The surface we are looking at belongs to phosphoribosylanthranilate isomerase from Flavobacterium. It is a patch of helices and loops, where phenylalanines and other hydrophobic side chains sit among acidic ones. Across it lies our binder, a 65-residue miniprotein made of two helices and a connecting loop.

Here is the target: MKLKTEKVLSKTIAVKICGMKEADNILEIASLKPAYLGFIFARNSPRYFEGNMPKLPKSIQKVGVFVAETMETILEMVDKYDLQAVQLHGNESVFFCQELKEQLPTSVSIIKVFAVGTDFDFEILKPFEDCCDYYLLDTKGKFPGGNGTQFDWKILERYSSQKPFFLSGGIGVEDVSAVQKLMESRLPLDAIDCNSKLEFRAGIKNKEQCKQLLEYFN

And here is the starting binder: MSREERERRRRLRKMARRAAKYLVKWTARFRGFVRRGAPVGSQLAALEFVFEIARELRGILRELA

Backbone model:
Amino acid sequence: MKLKTEKVLSKTIAVKICGMKEADNILEIASLKPAYLGFIFARNSPRYFEGNMPKLPKSIQKVGVFVAETMETILEMVDKYDLQAVQLHGNESVFFCQELKEQLPTSVSIIKVFAVGTDFDFEILKPFEDCCDYYLLDTKGKFPGGNGTQFDWKILERYSSQKPFFLSGGIGVEDVSAVQKLMESRLPLDAIDCNSKLEFRAGIKNKEQCKQLLEYFN
Amino acid sequence: MSREERERRRRLRKMARRAAKYLVKWTARFRGFVRRGAPVGSQLAALEFVFEIARELRGILRELA
């Protein structure tokens, strides 16, 4: 039997709630004090954010999510919305990430997303080590079979980098036990990223589900 | 041409040289994935990064032309 329950875990993980859209819903979820709120700036997303950002508690980091966007637009949105992080969710190259790092304020983090399947080769990450602050490992990649499958988190045993990462891909309240098991490992898991599993519908978060999830992770 | 335009073109030329350097490095990484028989999905991902750097470099050069 593992003695995990006898070992005091000083490590906590942050929760990022992504896909925030409507001002009243943003304020509602912000009252729960997640570490991160994500705002999607891809125009064809059903969760596309536009308009005014309500005033949020200073403890919450605002993450702008971009897909293959120009550097000029990213910098504009960082300034306009006072973003604390930029999430690059397209096929942005290591060159783009390096150029963006040089032009962002040093206080603004870069999160680079990688779509991870069951046989992903983590060597693909190595060139990005010096040009981003976090990886985000997104398990929403499509698999043959039509219904999609959950990311097999056993592949994370092959992750050898010391760079902290966010885990994403259909995470909801039903996944809490699996997340807690990962927290017992030595993986540099810093946050979980949640979106659609915590919604009434695209862009409208269910406060009660968000609260339930946050209570497990603080 | 103006001072601002000369400075802009100097920055673009510097960016082009850097992009070209990354293109060489990523092409070599892609070849390494192929040689060691990495999963096909990973080979495709590496190739997509080669394409993106090439597209970015082409954009810079078009600005300079």
């Amino acid at each position: 039997m593992k003695l995990k329950t006898e070992k005091v875990l000083s490590k906590t993980i942050a929760v990022k709630i992504c896909g925030m859209k409507e001002a009243d819903n943003i304020l509602e979820i912000a009252s729960l004090k997640p570490a991160y709120l994500g705002f999607i700036f891809a125009r064809n997303s059903p969760r596309y954010f536009e308009g005014n950002m309500p005033k949020l508690p200073k403890s919450i980091q605002k993450v702008g999510v971009f897909v293959a966007e120009t550097m000029e637009t990213i910098l504009e949105m960082v300034d306009k919305y006072d973003l604390q992080a930029v999430q690059l969710h397209g096929n942005e190259s290591v060159f783009f990430c390096q150029e963006l790092k040089e032009q962002l304020p040093t206080s603004v983090s870069i999160i680079k997303v990688f779509a991870v399947g069951t046989d992903f080769d983590f060597e693909i990450l190595k060139p990005f080590e010096d040009c981003c602050d976090y990886y985000l490992l997104d398990t929403k990649g499509k698999f043959p079979g039509g219904n999609g499958t959950q990311f097999d988190w056993k592949i994370l045993e092959r992750y050898s980098s010391q760079k902290p990462f966010f885990l994403s891909g259909g995470i909801g309240v039903e996944d809490v036990s699996a997340v807690q098991k990962l927290m017992e490992s030595r993986l540099p898991l810093d946050a979980i990223d949640c979106n659609s599993k915590l919604e009434f519908r695209a862009g409208i978060k269910n406060k009660e589900q968000c609260k339930q999830l946050l209570e497990y992770f603080n | 041409m103006s001072r601002e335009e000369r400075e802009r073109r100097r920055r673009l030329r510097k960016m082009a040289r850097r992009a070209a350097k990354y293109l060489v490095k990523w092409t070599a990484r892609f070849r390494g994935f192929v040689r060691r028989g990495a999963p096909v999905g990973s080979q495709l991902a590496a190739l997509e990064f080669v394409f993106e750097i090439a597209r970015e470099l082409r954009g810079i050069l078009r600005e300079l032309a």

Every structure and every change in binding here comes from a computer prediction, with nothing measured at the bench.

From its first helix, the binder places Tyr22 on the target's Val94 and Phe95, and Trp26 and Phe33 around the target's Ile124. Its second helix brings in Phe49, Ile53 and Glu56. This starting sequence is our current lead, and each new design is built on whichever sequence leads at the time.

We begin with R18K and E52F. According to the prediction, this variant binds the target worse than the current lead. Binder Arg18, in the first helix, rests on the target's Phe95 and forms salt bridges with Glu99 and Glu102, while binder Glu52, in the second, touches the target's Asn91. Lysine keeps the charge with less reach, and phenylalanine replaces an acid with a ring. The variant has no reliable pose, so we cannot say which matters.

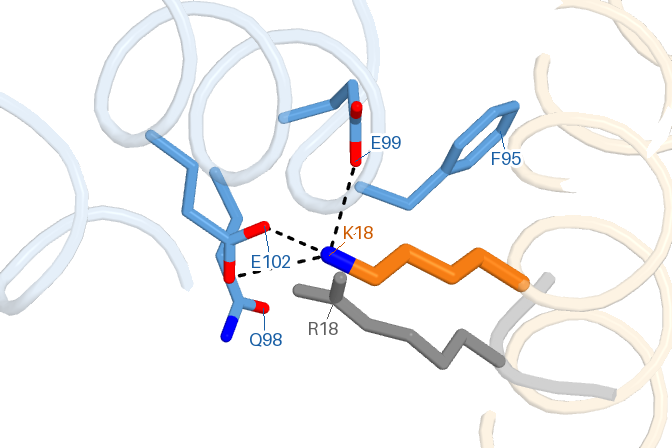
R18K, with the old side chain in gray, the new one in orange, and target residues Phe95, Gln98, Glu99 and Glu102 in blue. The close-ups each come from a single predicted structure, whose polar contacts are dashed; some don't hold up in repeat predictions, and the text doesn't count them.

Next come S42I and F49T, a pair predicted to weaken affinity. Both sit in the binder's second helix. Ser42 hydrogen-bonds to the backbone of target Asp121, and Phe49 reaches the target's Asn91, Glu92, Phe114, Ile124 and Phe128. Isoleucine has no hydroxyl, and threonine is too small to replace a ring. Either loss could explain why the binder is no longer placed with confidence.

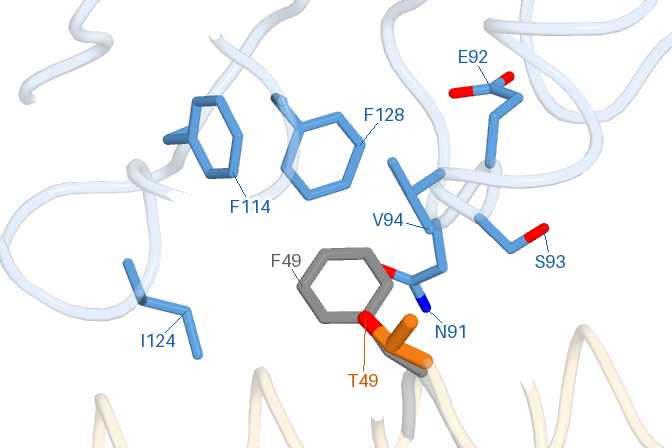
F49T, laid onto the earlier design's pose, with target residues including Asn91, Phe114, Ile124 and Phe128.

Now take R36I with S42Y. Computed binding places this design below the current lead. Binder Arg36, late in the first helix, forms a salt bridge with target Asp121, the same residue whose backbone binder Ser42 holds. The new pose is uncertain, but removing the charge and swapping a small side chain for a bulky one plausibly disturbs both links.

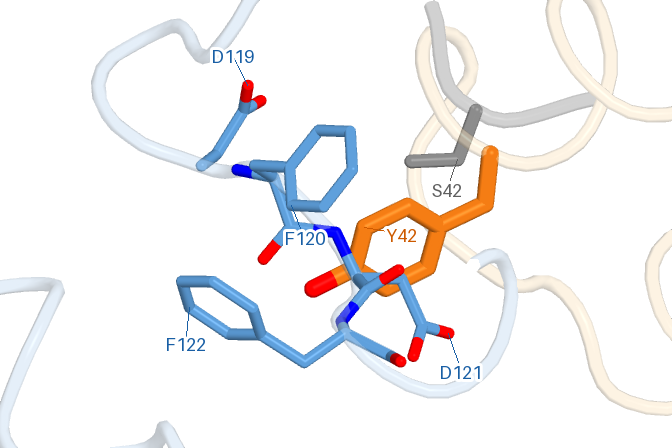
S42Y, laid onto the earlier design's pose, beside target Asp119, Phe120, Asp121 and Phe122.

What about F49Y alone? The prediction has it binding far better than the current lead. The ring still lies against the target's Asn91, Glu92, Ile124 and Phe128, and in this model it trades Phe114 for Ser93. Elsewhere, binder Arg29 gains a salt bridge and a backbone hydrogen bond with target Glu123. Tyrosine may suit this half-polar, half-hydrophobic spot because it keeps the ring and adds a hydroxyl. We carry Tyr49 forward.

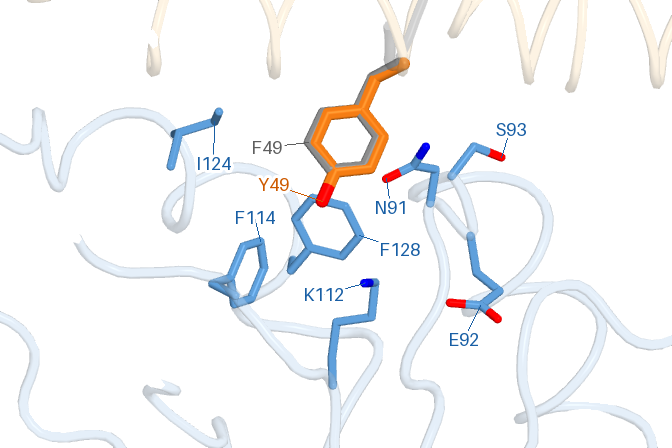
F49Y among target residues including Asn91, Glu92, Ser93, Ile124 and Phe128.

Our next mutation is I53T, and we note a large drop in predicted affinity. Binder Ile53, in the second helix, leans on target Ser93. Threonine is similarly branched but smaller and more polar, so this position may need nonpolar bulk. Without a dependable pose for the variant, that remains an inference.

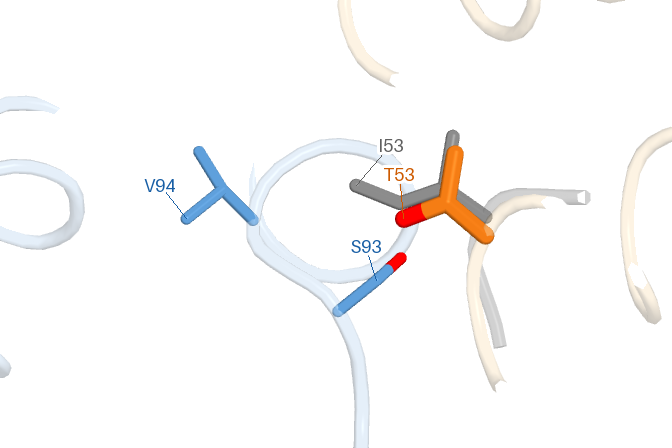
I53T next to target Ser93 and Val94.

Then we have E56F, whose modelled binding falls far below the current lead's. One turn further along that helix, binder Glu56 hydrogen-bonds to target Ser93 and lies against Phe95. A ring might seem a good neighbour for the target's phenylalanine, but it cannot keep that hydrogen bond, which may be why no convincing pose emerges.

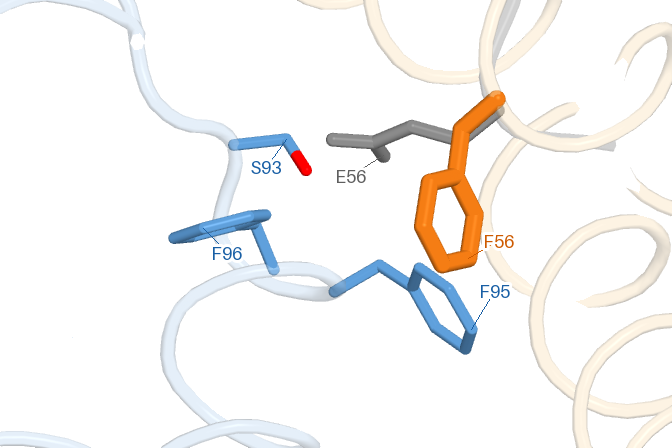
E56F with target Ser93, Phe95 and Phe96.

Consider F33Y. According to the prediction, it binds far worse than the current lead. Binder Phe33, in the first helix, nestles against the target's Asp121, Glu123 and Ile124. The variant cannot be positioned reliably, though perhaps the hydroxyl lacks room or a partner. Notice that this is the same substitution we made at binder position 49, with the opposite result in different surroundings.

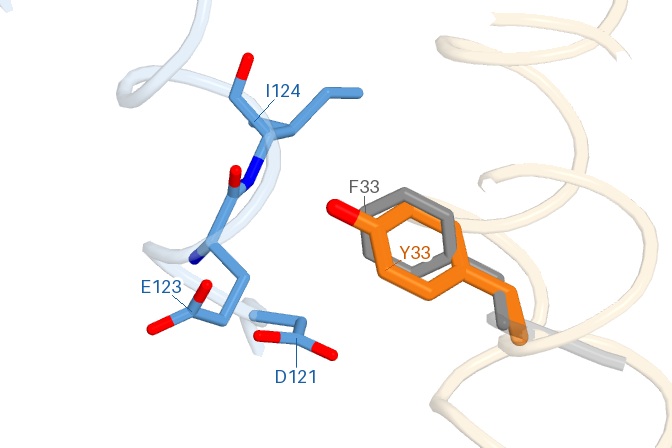
F33Y, laid onto the earlier design's pose, near target Asp121, Glu123 and Ile124.

We turn to Y49R with E56K, which is expected to weaken affinity sharply. The binder gives up both the ring that meets target Ile124 and Phe128 and the carboxylate that bonds to target Ser93. We have no trustworthy new contacts to inspect, but positive charge seems a poor substitute for those interactions, even on an acidic surface.

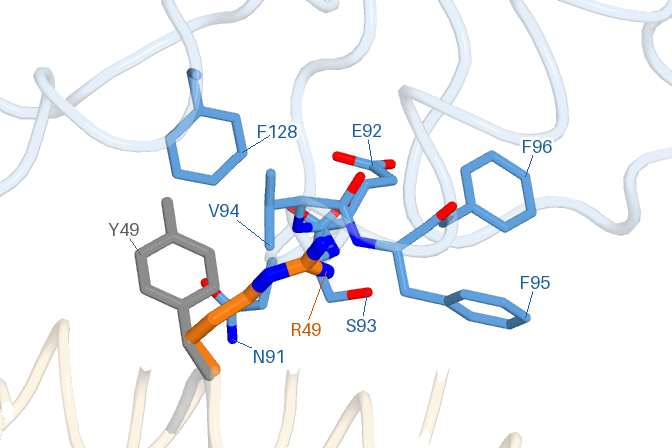
Y49R, laid onto the earlier design's pose, with target residues including Asn91, Glu92, Ser93 and Phe128.

The next design pairs Y22F with E52R, and the calculation puts it far below the current lead. Binder Tyr22, over the target's Val94 and Phe95, loses only its hydroxyl, while binder position 52, beside target Asn91, reverses its charge. The resulting pose is uncertain, and the old contacts do not tell us which change is costly.

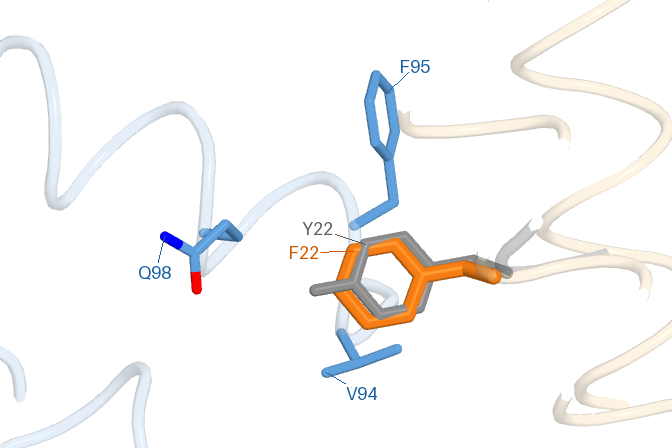
Y22F beside target Val94, Phe95 and Gln98.

Now for R18I and F33K. This variant is predicted to bind far worse than the current lead, and it has no clear placement on the target. Isoleucine cannot reproduce binder Arg18's pairing with target Glu99, and lysine lacks the flat face that binder Phe33 offers target Ile124. Either could be responsible.

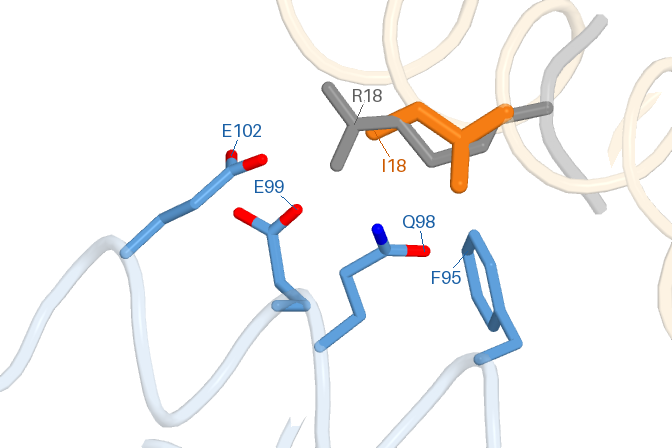
R18I with target Phe95, Gln98, Glu99 and Glu102.

With A45L and F51I, we note an improvement in predicted affinity. Both lie in the binder's second helix. Ala45 only grazes target Ile124, whereas leucine is long enough to settle against it. Position 51 makes no lasting target contact before or after. Meanwhile, binder Trp26 regains contact with target Val94, and binder Arg29 loses its bonds to target Glu123. Leucine is the more obvious explanation, but this design does not isolate it. Both mutations go forward.

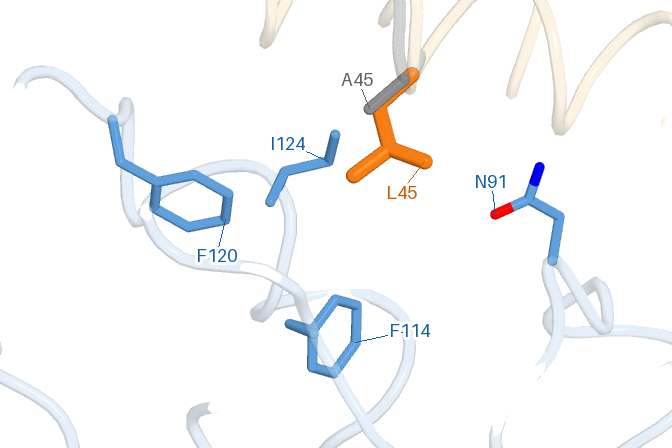
A45L near target Asn91, Phe114, Phe120 and Ile124.

Next is R18L by itself, which lands far below the current lead in computed binding. Leucine still touches target Phe95, but the salt bridge to Glu99 is gone. Farther away, binder Ala38 and Pro39 lose contact with target Asp121 and Phe120, respectively. This suggests that hydrophobic contact alone is not enough at position 18, and that the charge pairing matters.

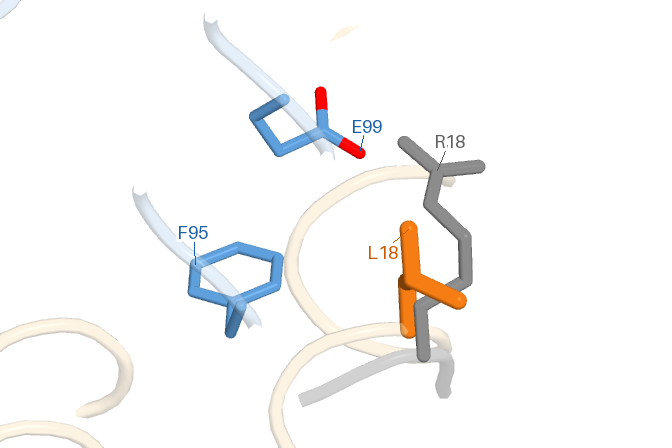
R18L beside target Phe95 and Glu99.

Let us look at F33W with P39K. The prediction is for much poorer binding than the current lead's. Tryptophan puts a larger ring where binder Phe33 meets target Asp121, Glu123 and Ile124. Lysine replaces the binder's rigid loop proline, which rests on target Asp119 and Phe120. Crowding and a looser loop are both possible, but the pose is too uncertain to decide.

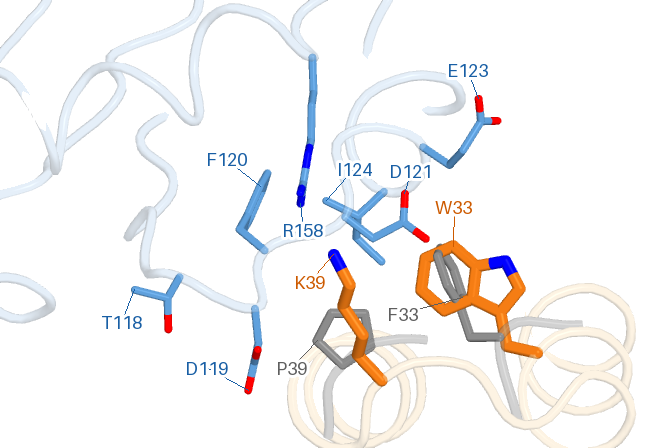
F33W and P39K with target residues including Asp119, Phe120, Asp121, Glu123 and Ile124.

Another design combines F33M and L45F, and it greatly weakens modelled affinity. Binder Phe45 reaches target Phe120 as well as Ile124, but Met33 keeps no stable hold on the target. The binder's first helix also loses Trp26's contact with target Ile124, Arg29's with Pro127, and Arg36's salt bridge to Asp121. Binder Glu63 comes near the like-charged target Glu72, too. New contacts from binder Met15 to target Glu99, and from binder Glu56 to the target's Ser93 backbone, apparently cannot compensate.

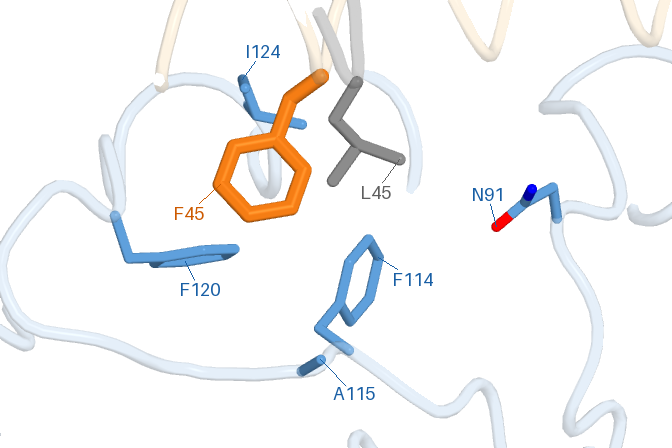
L45F among target Asn91, Phe114, Ala115, Phe120 and Ile124.

Now S42T, which the calculation places above the current lead. Threonine keeps serine's hydrogen bond to the backbone of target Asp121 and adds packing against Asp121 and Ile124, although binder Ala38 slips off that aspartate. The extra methyl group probably fills a little space while the hydroxyl goes on doing its job. We keep Thr42.

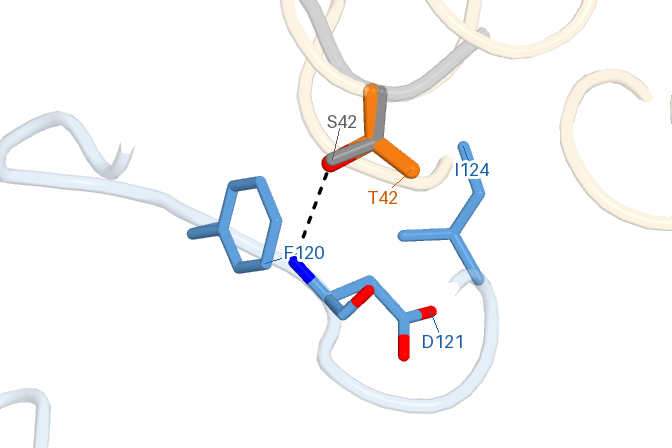
S42T next to target Phe120, Asp121 and Ile124.

We move to I53V and E56Q. According to the prediction, this variant binds worse than the current lead. The shorter valine only brushes target Ser93 and Phe95. Glutamine lies against target Phe95 and Phe96 but drops the hydrogen bond to Ser93. Binder Glu48 picks up target Asn91, while binder Tyr49 loses the contact it has in the lead with target Phe114. Both mutations loosen the hold on Ser93, a plausible source of the decline.

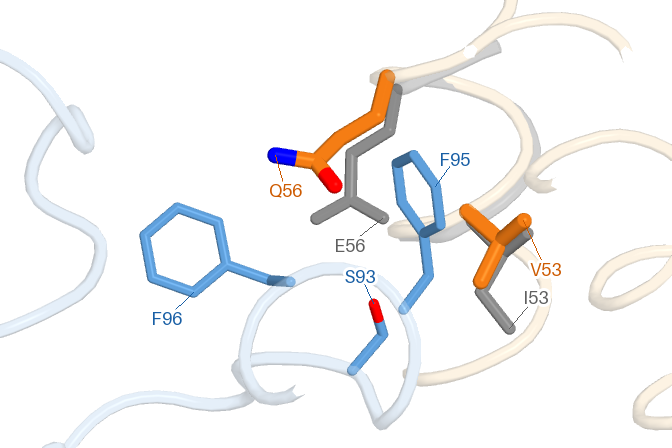
E56Q and I53V with target Ser93, Phe95 and Phe96.

Then take Y22V with E52Q, a pair predicted to improve affinity. Binder Val22 keeps target Phe95 but lets go of Val94, and binder Gln52, like the glutamate before it, hardly reaches target Asn91 and Ser93. Binder Glu48 gains target Asn91, while binder Arg18 comes off Phe95. These contacts do not readily explain the gain. Removing a negative charge near an acidic surface may help, but neither mutation is tested alone. Both are kept.

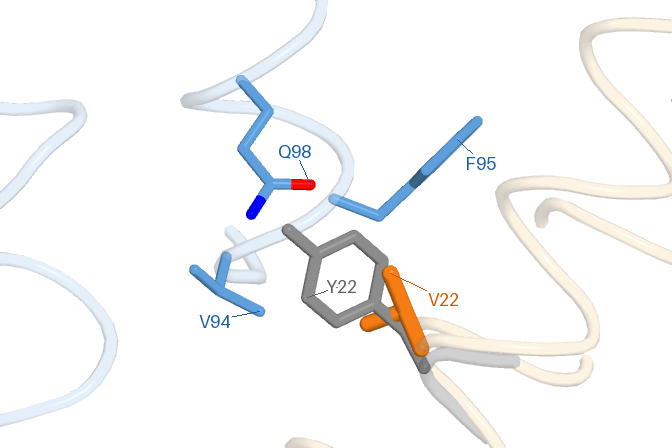
Y22V beside target Val94, Phe95 and Gln98.

That gives us the best design overall, carrying Y22V, S42T, A45L, F49Y, F51I and E52Q. Its interface is modelled with confidence, and it is predicted to bind far better than the starting binder.

Here is its sequence: MSREERERRRRLRKMARRAAKVLVKWTARFRGFVRRGAPVGTQLLALEYVIQIARELRGILRELA

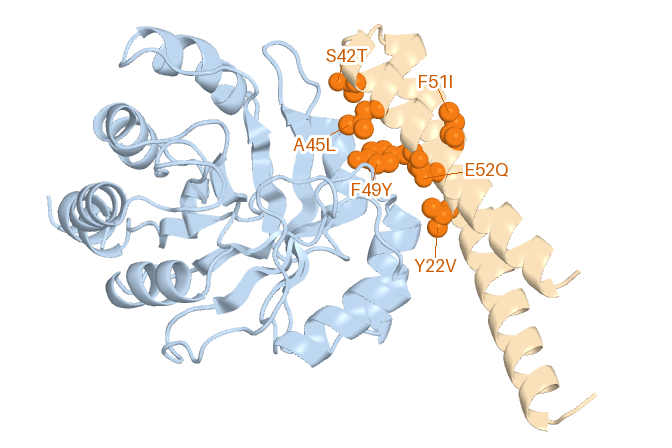
The whole final complex, with the target in pale blue, the binder in pale orange, and side chains that differ from the start as orange spheres.

So what does this target want from a binder? The predictions favor hydrophobic cover around the target's Ile124 and Phe128, supplied by the binder's Trp26, Phe33, Leu45 and Tyr49. Tyrosine at 49 has the strongest support, since that mutation alone gives a large predicted gain. Leu45 arrives with another mutation, and Trp26 is never varied.

Around that core, they favor specific polar partners: binder Arg18 for target Glu99, binder Glu56 for target Ser93, and binder Arg36 and the small, hydroxyl-bearing Thr42 for target Asp121. On the binder, they also prefer isoleucine at 53 and accept valine at 22 together with a neutral glutamine at 52.

As for what to avoid, every design that replaces the binder's Arg18, Phe33, Ile53 or Glu56 fares worse in the predictions, though often with a second mutation alongside. So do those that remove the ring at 49 or put isoleucine or tyrosine at 42. The pattern they favor is to keep those rings, salt bridges and hydrogen bonds, and to add modest bulk where the surface has room.